The surface covered by this antibody Fv lay on an AraC/XylS-type helix-turn-helix domain-containing protein from Bacillales. It comprised two helical stretches and the loop between them, where aromatic side chains sat among charged ones, together with the C-terminal end of the chain.

Target sequence: MESGAFAAFEQIKSKLENAYMDHHRIEKMAEEYGISASYLRKLFLKYTGMGPKEYHMHIQNQQACRYLTFTDYPVREIAKLCGFYEEYHFSKMFKQLNGVSPTAYRSSQRTGE

Starting design: VH: QVQLQESGPGLVKPSETLSLTCTVSGFSVSLAPWHWVRQAPGKGLEWLGVISSSGSTEYNTPFTSRLTISVDTSKNQFSLKLSSVTAADTAVYYCARFDSITGMHWGQGTLVTVSS VL: EIVLTQSPDFQSVTPKEKVTITCRASQSVGKNLHWYQQKPDQSPKLLIKHATELMSGIPSRFSGSGSGTDFTLTINSLEAEDAATYYCQQSNTVTKTFGQGTKLEIK

This is the structural model for those sequences.
């Protein structure tokens, strides 16, 4: 079985999912797990529909939406919890992926507003 | 200022559904997420789940198949239903609000006993 | 999923002694770790938020320390009223995880 490369892919995918708040150098991660960056990208496209950097950002965005929905945490704190050094960069990423600011997203999730 | 009060039957038979309601005073249920926590006699605190003001829910993994949390904004209440109960579900049930500044705000708790 | 493990589970203590309770998280929670006191038949009461911030009205004999994965609650001269069960709780995730508790009794 081609289990070595697939096992590396699964471990990297799991790390992006569980340590979404950490900075990840995808090329270095691929090397550390014994797989080329180009082959890792191929596996991510096959099994997730996106490259590994896009996948990491997708997970960060999912977590941001969960914090915005289920907590009263300030946007600056959510940015930190999702691995962003500055709120500005977080809000820019969030708006690019969701079409609205974090604050607007939170308002749309609360009824009676 | 916010007050939470649990209500519901104190005795539930095995295999039936445990149903509790939390009445919120001094705060609109539509403005924050709301939590259920329980504590079996002599045991620790166990987080059950959360409901957002829009009705979205997240549940603790062991409870995903049996637990339903709902909100009724017209009554300023949120509710818990736990299906297929056993003696292991005997506990004090707390409704709660988590405030990032002041932590958990707890109801007084209500004991629910599961017994034939 | 973050697991909080407290130590000890139980301790019988003499008044005026120093008591130390630890909480270890399976993953870093930064400073998003809180300590609660629960007396019999009562709801838990917040003592310390964000690892070190003593809540208003809590006696200064209580203190907290730590960040990341290792946290400590200290009572620097135990009083009889401090007999209770103590819980740590993390808020680093949407899920609010509690430690298993530490019961303190007076000798």

All structures and effects on binding described here were computed, and none was measured in a laboratory. Numbering is sequential along each chain; binder residues are marked VH or VL, and unmarked residues belong to the target.

The first trial, VH S53D + S54A, altered two CDR-H2 serines. VH Ser53 rested against Arg110, while VH Ser54 touched Gln109 and hydrogen-bonded to its backbone. The predicted effect was to weaken binding greatly relative to the start. No reliable pose emerged; the lost hydrogen bond may have mattered, but the swaps were not separated.

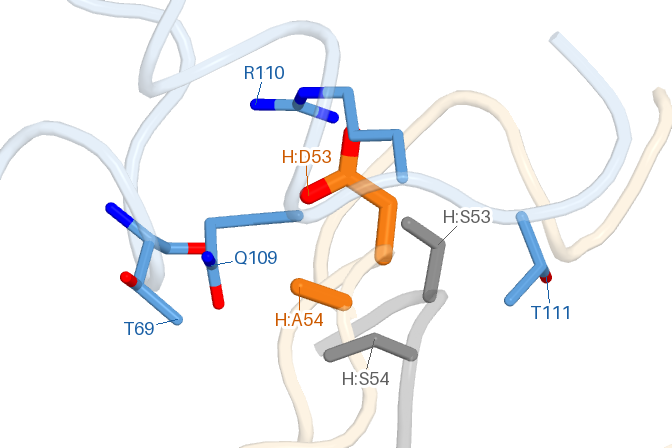
VH S53D + S54A overlaid on the earlier pose near Thr69, Gln109, Arg110 and Thr111, with old side chains gray, new ones orange and target residues blue. Only one of the repeated predictions is pictured each time, with dashes for its possible hydrogen bonds; the text counts only contacts that most of the models share.

VH V50Y + VL T93I replaced a CDR-H2 valine that packed against Phe70 and a CDR-L3 threonine that grazed Tyr67 and Tyr73. The change seemed to hurt modelled binding badly. The Fv could not be placed with confidence, perhaps because one or both larger side chains crowded the interface.

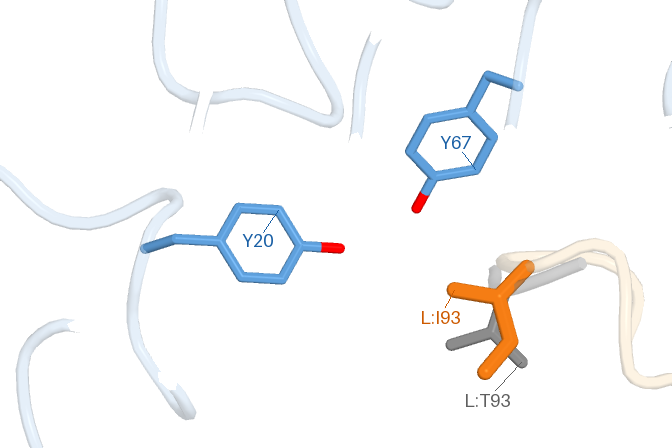
VL T93I overlaid on the earlier pose, with Tyr20 and Tyr67.

VH S53F + S54R returned to the serines beside Arg110 and Gln109. The model indicated a much weaker interface. It offered no dependable pose, though added bulk and a positive charge near Arg110 were plausible causes.

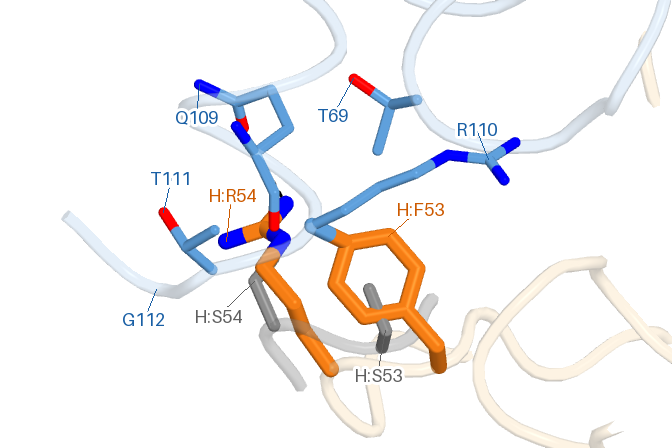
VH S53F + S54R with Thr69 and the stretch from Gln109 to Gly112.

VH R97N removed a CDR-H3 arginine that lightly touched Asp72. What this did to predicted binding was weaken it. The pose was uncertain, but the arginine may have offset the repulsion between Asp72 and nearby VH Asp99.

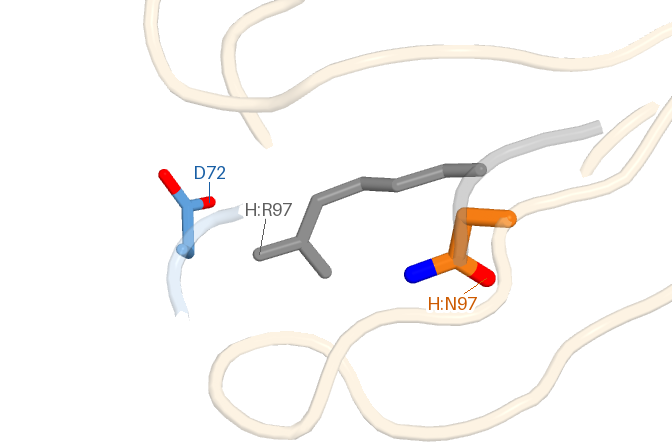
VH R97N with Asp72.

VH T57Q lengthened a CDR-H2 residue at the fringe of Phe70. The swap appeared to hurt computed binding. No convincing pose resulted, and so marginal a contact did not explain the loss.

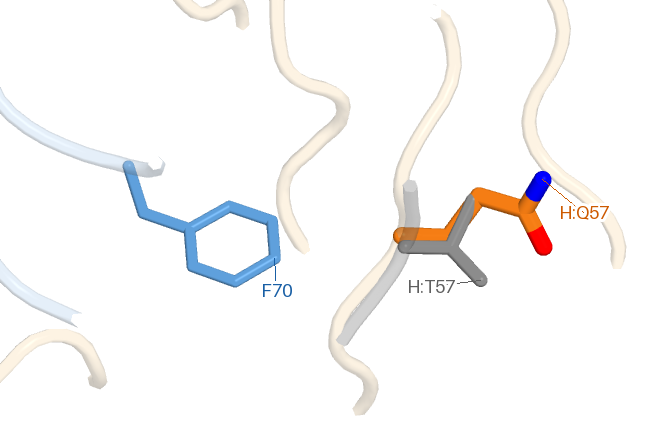
VH T57Q with Phe70.

VL N32Y + K96R replaced a CDR-L1 asparagine that just reached Leu81 and a CDR-L3 lysine that hydrogen-bonded to Tyr73. According to the model, the pair strengthened the interface, and this variant displaced the start as the running best. VL Tyr32 packed against Tyr73 and Leu81 and hydrogen-bonded to Glu77, whereas VL Arg96 only brushed Phe70 and Thr71. Tyr73 gained a hydrogen bond from VL Ser91 and lost its packing with VH Phe98. A ring tipped with a hydroxyl probably suited this partly hydrophobic, partly acidic patch, although the trial could not apportion credit.

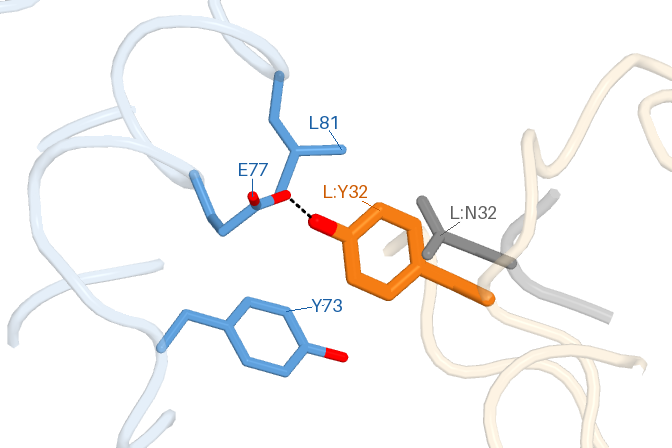
VL N32Y with Tyr73, Glu77 and Leu81.

VH L31R changed a CDR-H1 leucine whose backbone hydrogen-bonded to Arg110. Its computed effect was to strengthen binding, and it was carried forward. The arginine made only glancing contact with Arg110, so the contacts left the gain unexplained.

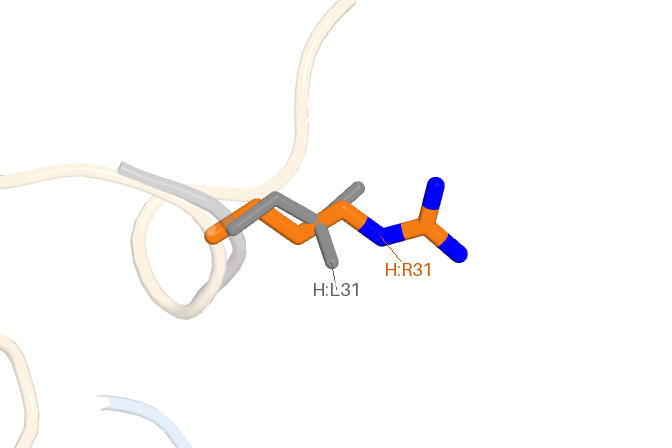
VH L31R, with no target residue close enough to be drawn.

VH S56L replaced a CDR-H2 serine that, in the running best, lay against Phe70 and hydrogen-bonded to Gln109. The change seemed to harm predicted binding. Leucine kept the Phe70 contact, which VH Ser52 now shared, but the bond to Gln109 disappeared, as did those from VH Ser53 and VH Ser54 to the backbones of Arg110 and Gln109. The larger side chain may have shifted the loop.

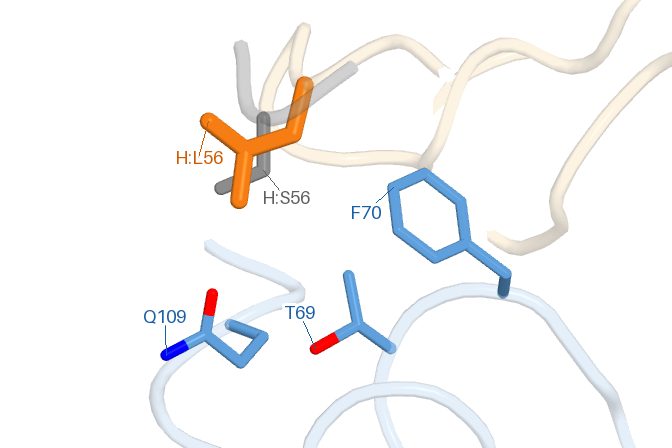
VH S56L with Thr69, Phe70 and Gln109.

VH I51W + S56Y changed the same serine along with a CDR-H2 isoleucine that scarcely met Phe70. The model described a far weaker interface. With no trustworthy pose, distortion of the loop by the large rings remained a conjecture.

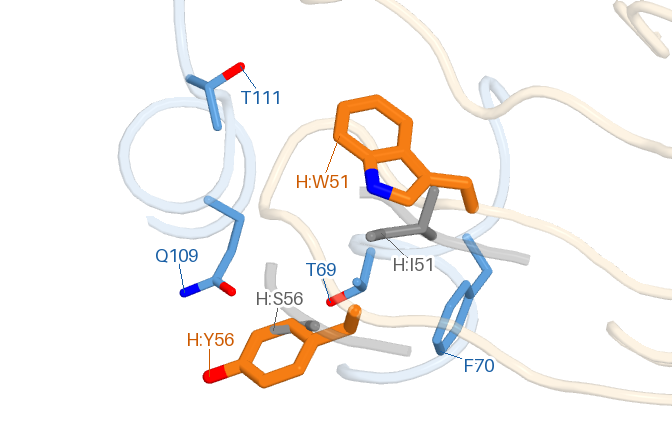
VH I51W + S56Y with Thr69, Phe70, Gln109 and Thr111.

VL Y32I exchanged the tyrosine that contacted Tyr73, Leu81 and Glu77. The predicted result was a sharp weakening of binding. Isoleucine only skimmed Tyr73 and Leu81 and could not hydrogen-bond to Glu77. VL Ser91 also lost a hydrogen bond to Tyr73, and a new salt bridge between VH Arg97 and Asp72 did not compensate. Hydrophobicity alone was apparently no substitute for tyrosine's reach and hydroxyl.

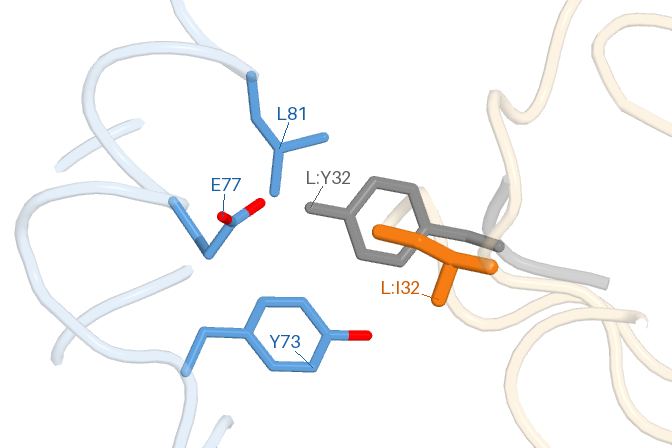
VL Y32I with Tyr73, Glu77 and Leu81.

VH M104A shortened a CDR-H3 methionine that had no persistent contact with the target. The swap seemed to help modelled binding and joined the running best. Alanine made no lasting contact either, so any benefit was presumably indirect, perhaps through the conformation of the loop.

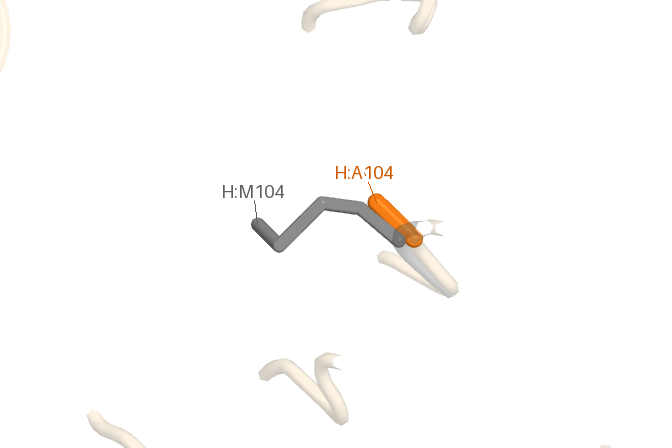
VH M104A, with no target residue near enough to be shown.

VH S56Y was then tried alone, replacing a serine that now packed only against Phe70. The model reported a greatly weakened interface. Tyrosine lay against both Thr69 and Phe70, and VH Ser52 gained contact with Phe70. The added packing did not account for the loss, which might have reflected strain in accommodating the ring.

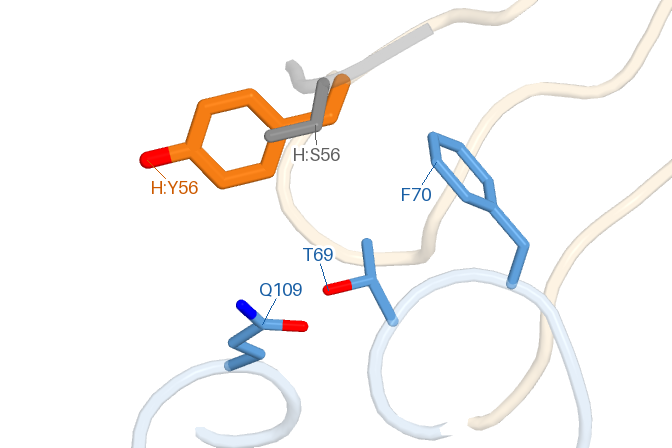
VH S56Y with Thr69, Phe70 and Gln109.

VH V50W put tryptophan in place of the valine that rested on Phe70. What it did to computed binding was weaken it severely. As in the trial containing VH V50Y, no reliable pose was found, suggesting too little room here for an aromatic ring.

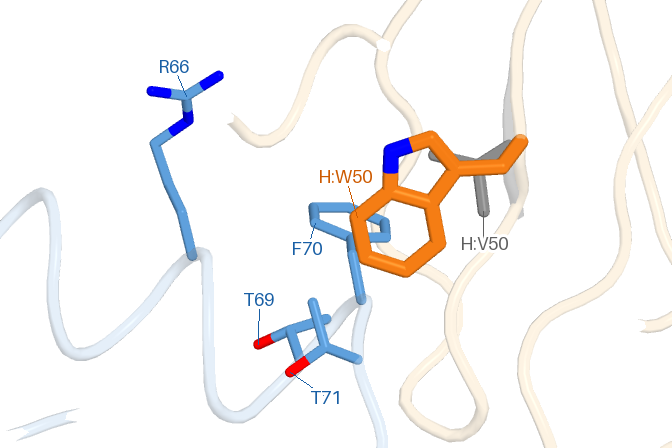
VH V50W overlaid on the earlier pose, with Arg66, Thr69, Phe70 and Thr71.

VH S56W again replaced the serine lying against Phe70. The change appeared to hurt predicted binding. Tryptophan packed against Thr69 and Phe70 and hydrogen-bonded to Gln109, while VH Ser52 once more met Phe70. The position seemed to prefer a small residue, yet size could not be the whole explanation, since tryptophan cost less than tyrosine.

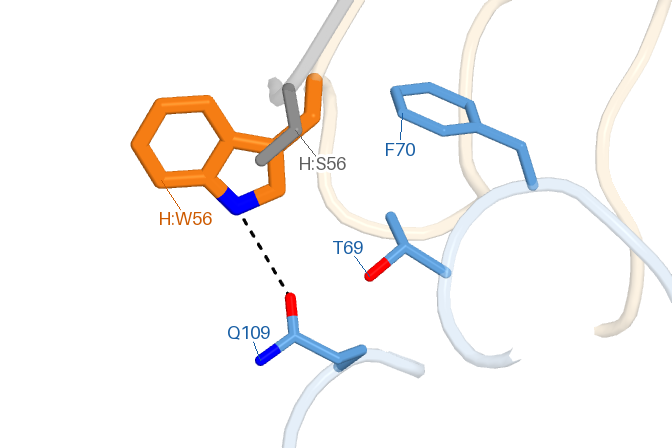
VH S56W with Thr69, Phe70 and Gln109.

VL Y32K + S91Y replaced the tyrosine spanning Tyr73, Glu77 and Leu81, and a CDR-L3 serine that hydrogen-bonded to Tyr73 through both backbone and side chain. In the model, the pair weakened the interface markedly. VL Lys32 touched Tyr73 and formed a salt bridge with Glu77, but the Leu81 contact vanished and VL Lys31 lost its own bridge to Glu77. VL Tyr91 kept the backbone bond and packed against Tyr73, without the side-chain bond. One salt bridge had seemingly just replaced another while other contacts were given up, though neither swap could be blamed alone.

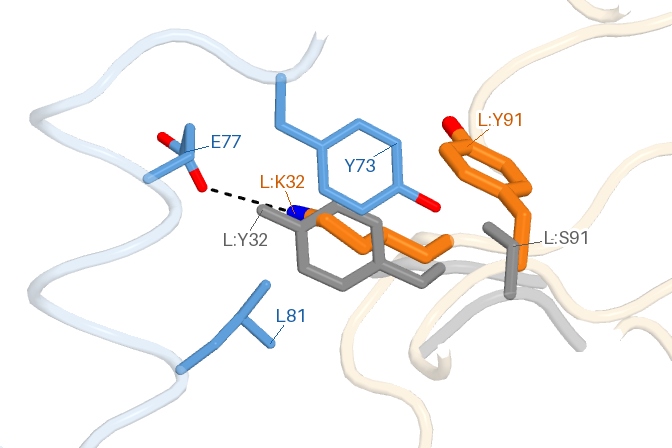
VL Y32K + S91Y with Tyr73, Glu77 and Leu81.

VL V94Q altered a CDR-L3 valine nestled among Arg66, Tyr67 and Phe70. The predicted consequence was much weaker binding. Glutamine retained Arg66 and Phe70 but lost Tyr67; a flexible polar chain probably filled this largely aromatic niche less well than compact valine.

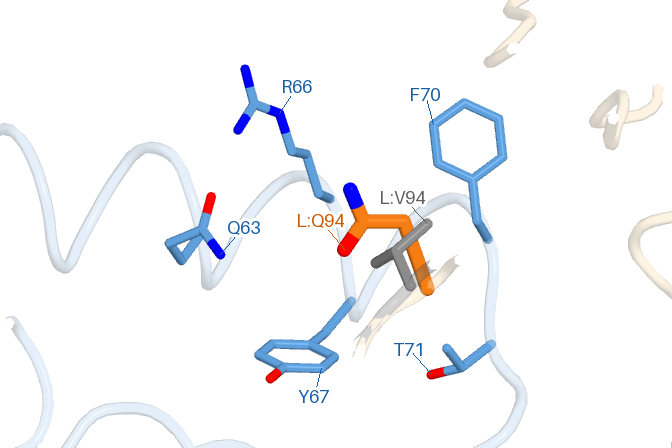
VL V94Q with Gln63, Arg66, Tyr67, Phe70 and Thr71.

VH S53A removed the hydroxyl from a serine that by then only brushed the stretch from Gln109 to Gly112. The change seemed to do essentially nothing to modelled binding and was not kept. Alanine packed against Arg110, and the hydroxyl appeared dispensable.

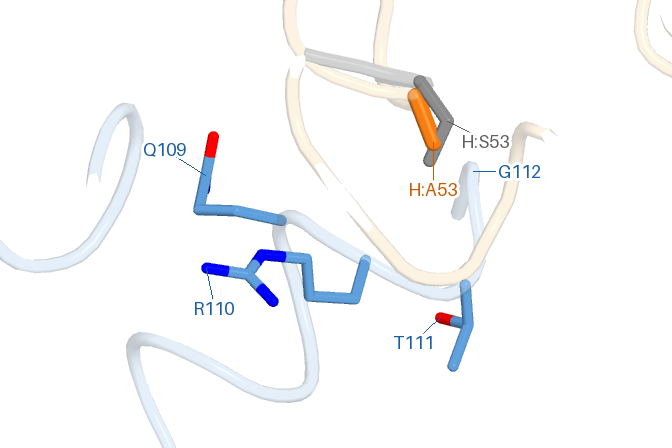
VH S53A with Gln109, Arg110, Thr111 and Gly112.

The best design overall carried VH L31R + M104A and VL N32Y + K96R. It was predicted to bind far better than the start, and its interface was modelled with confidence.

Final design: VH: QVQLQESGPGLVKPSETLSLTCTVSGFSVSRAPWHWVRQAPGKGLEWLGVISSSGSTEYNTPFTSRLTISVDTSKNQFSLKLSSVTAADTAVYYCARFDSITGAHWGQGTLVTVSS VL: EIVLTQSPDFQSVTPKEKVTITCRASQSVGKYLHWYQQKPDQSPKLLIKHATELMSGIPSRFSGSGSGTDFTLTINSLEAEDAATYYCQQSNTVTRTFGQGTKLEIK

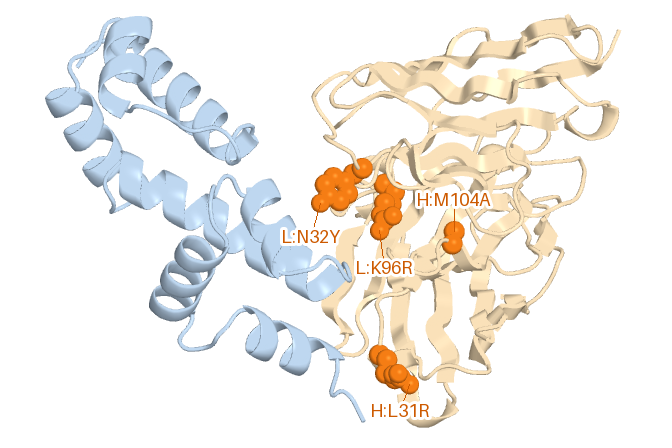
The whole final complex, with the target pale blue, the binder pale orange and side chains that differ from the start as orange spheres.

Taken together, the predictions favored a binder organized around Phe70 and Tyr73. Phe70 was best met by compact side chains: VH Pro33, VH Val50, VH Ser56 and VL Val94, the last also reaching Arg66 and Tyr67. Tyr73 was best met by tyrosine at VL position 32, whose ring and hydroxyl also engaged Leu81 and Glu77, supported by hydrogen bonds from VL Ser91. Around this core lay salt bridges from VH Glu58 to Arg66 and VL Lys31 to Glu77, and hydrogen bonds from VH Ser54 to Gln109, VH Ser100 to Asp72 and the VL Asn92 backbone to Tyr67, none tested in isolation. Arginine at VH position 31 and alanine at VH position 104 were preferred for reasons the contacts did not reveal, and VH position 53 accepted serine or alanine. The predictions disfavored added bulk in CDR-H2, even where it made more contacts, as well as glutamine at VL position 94, asparagine in place of VH Arg97, and loss of the tyrosine at VL position 32.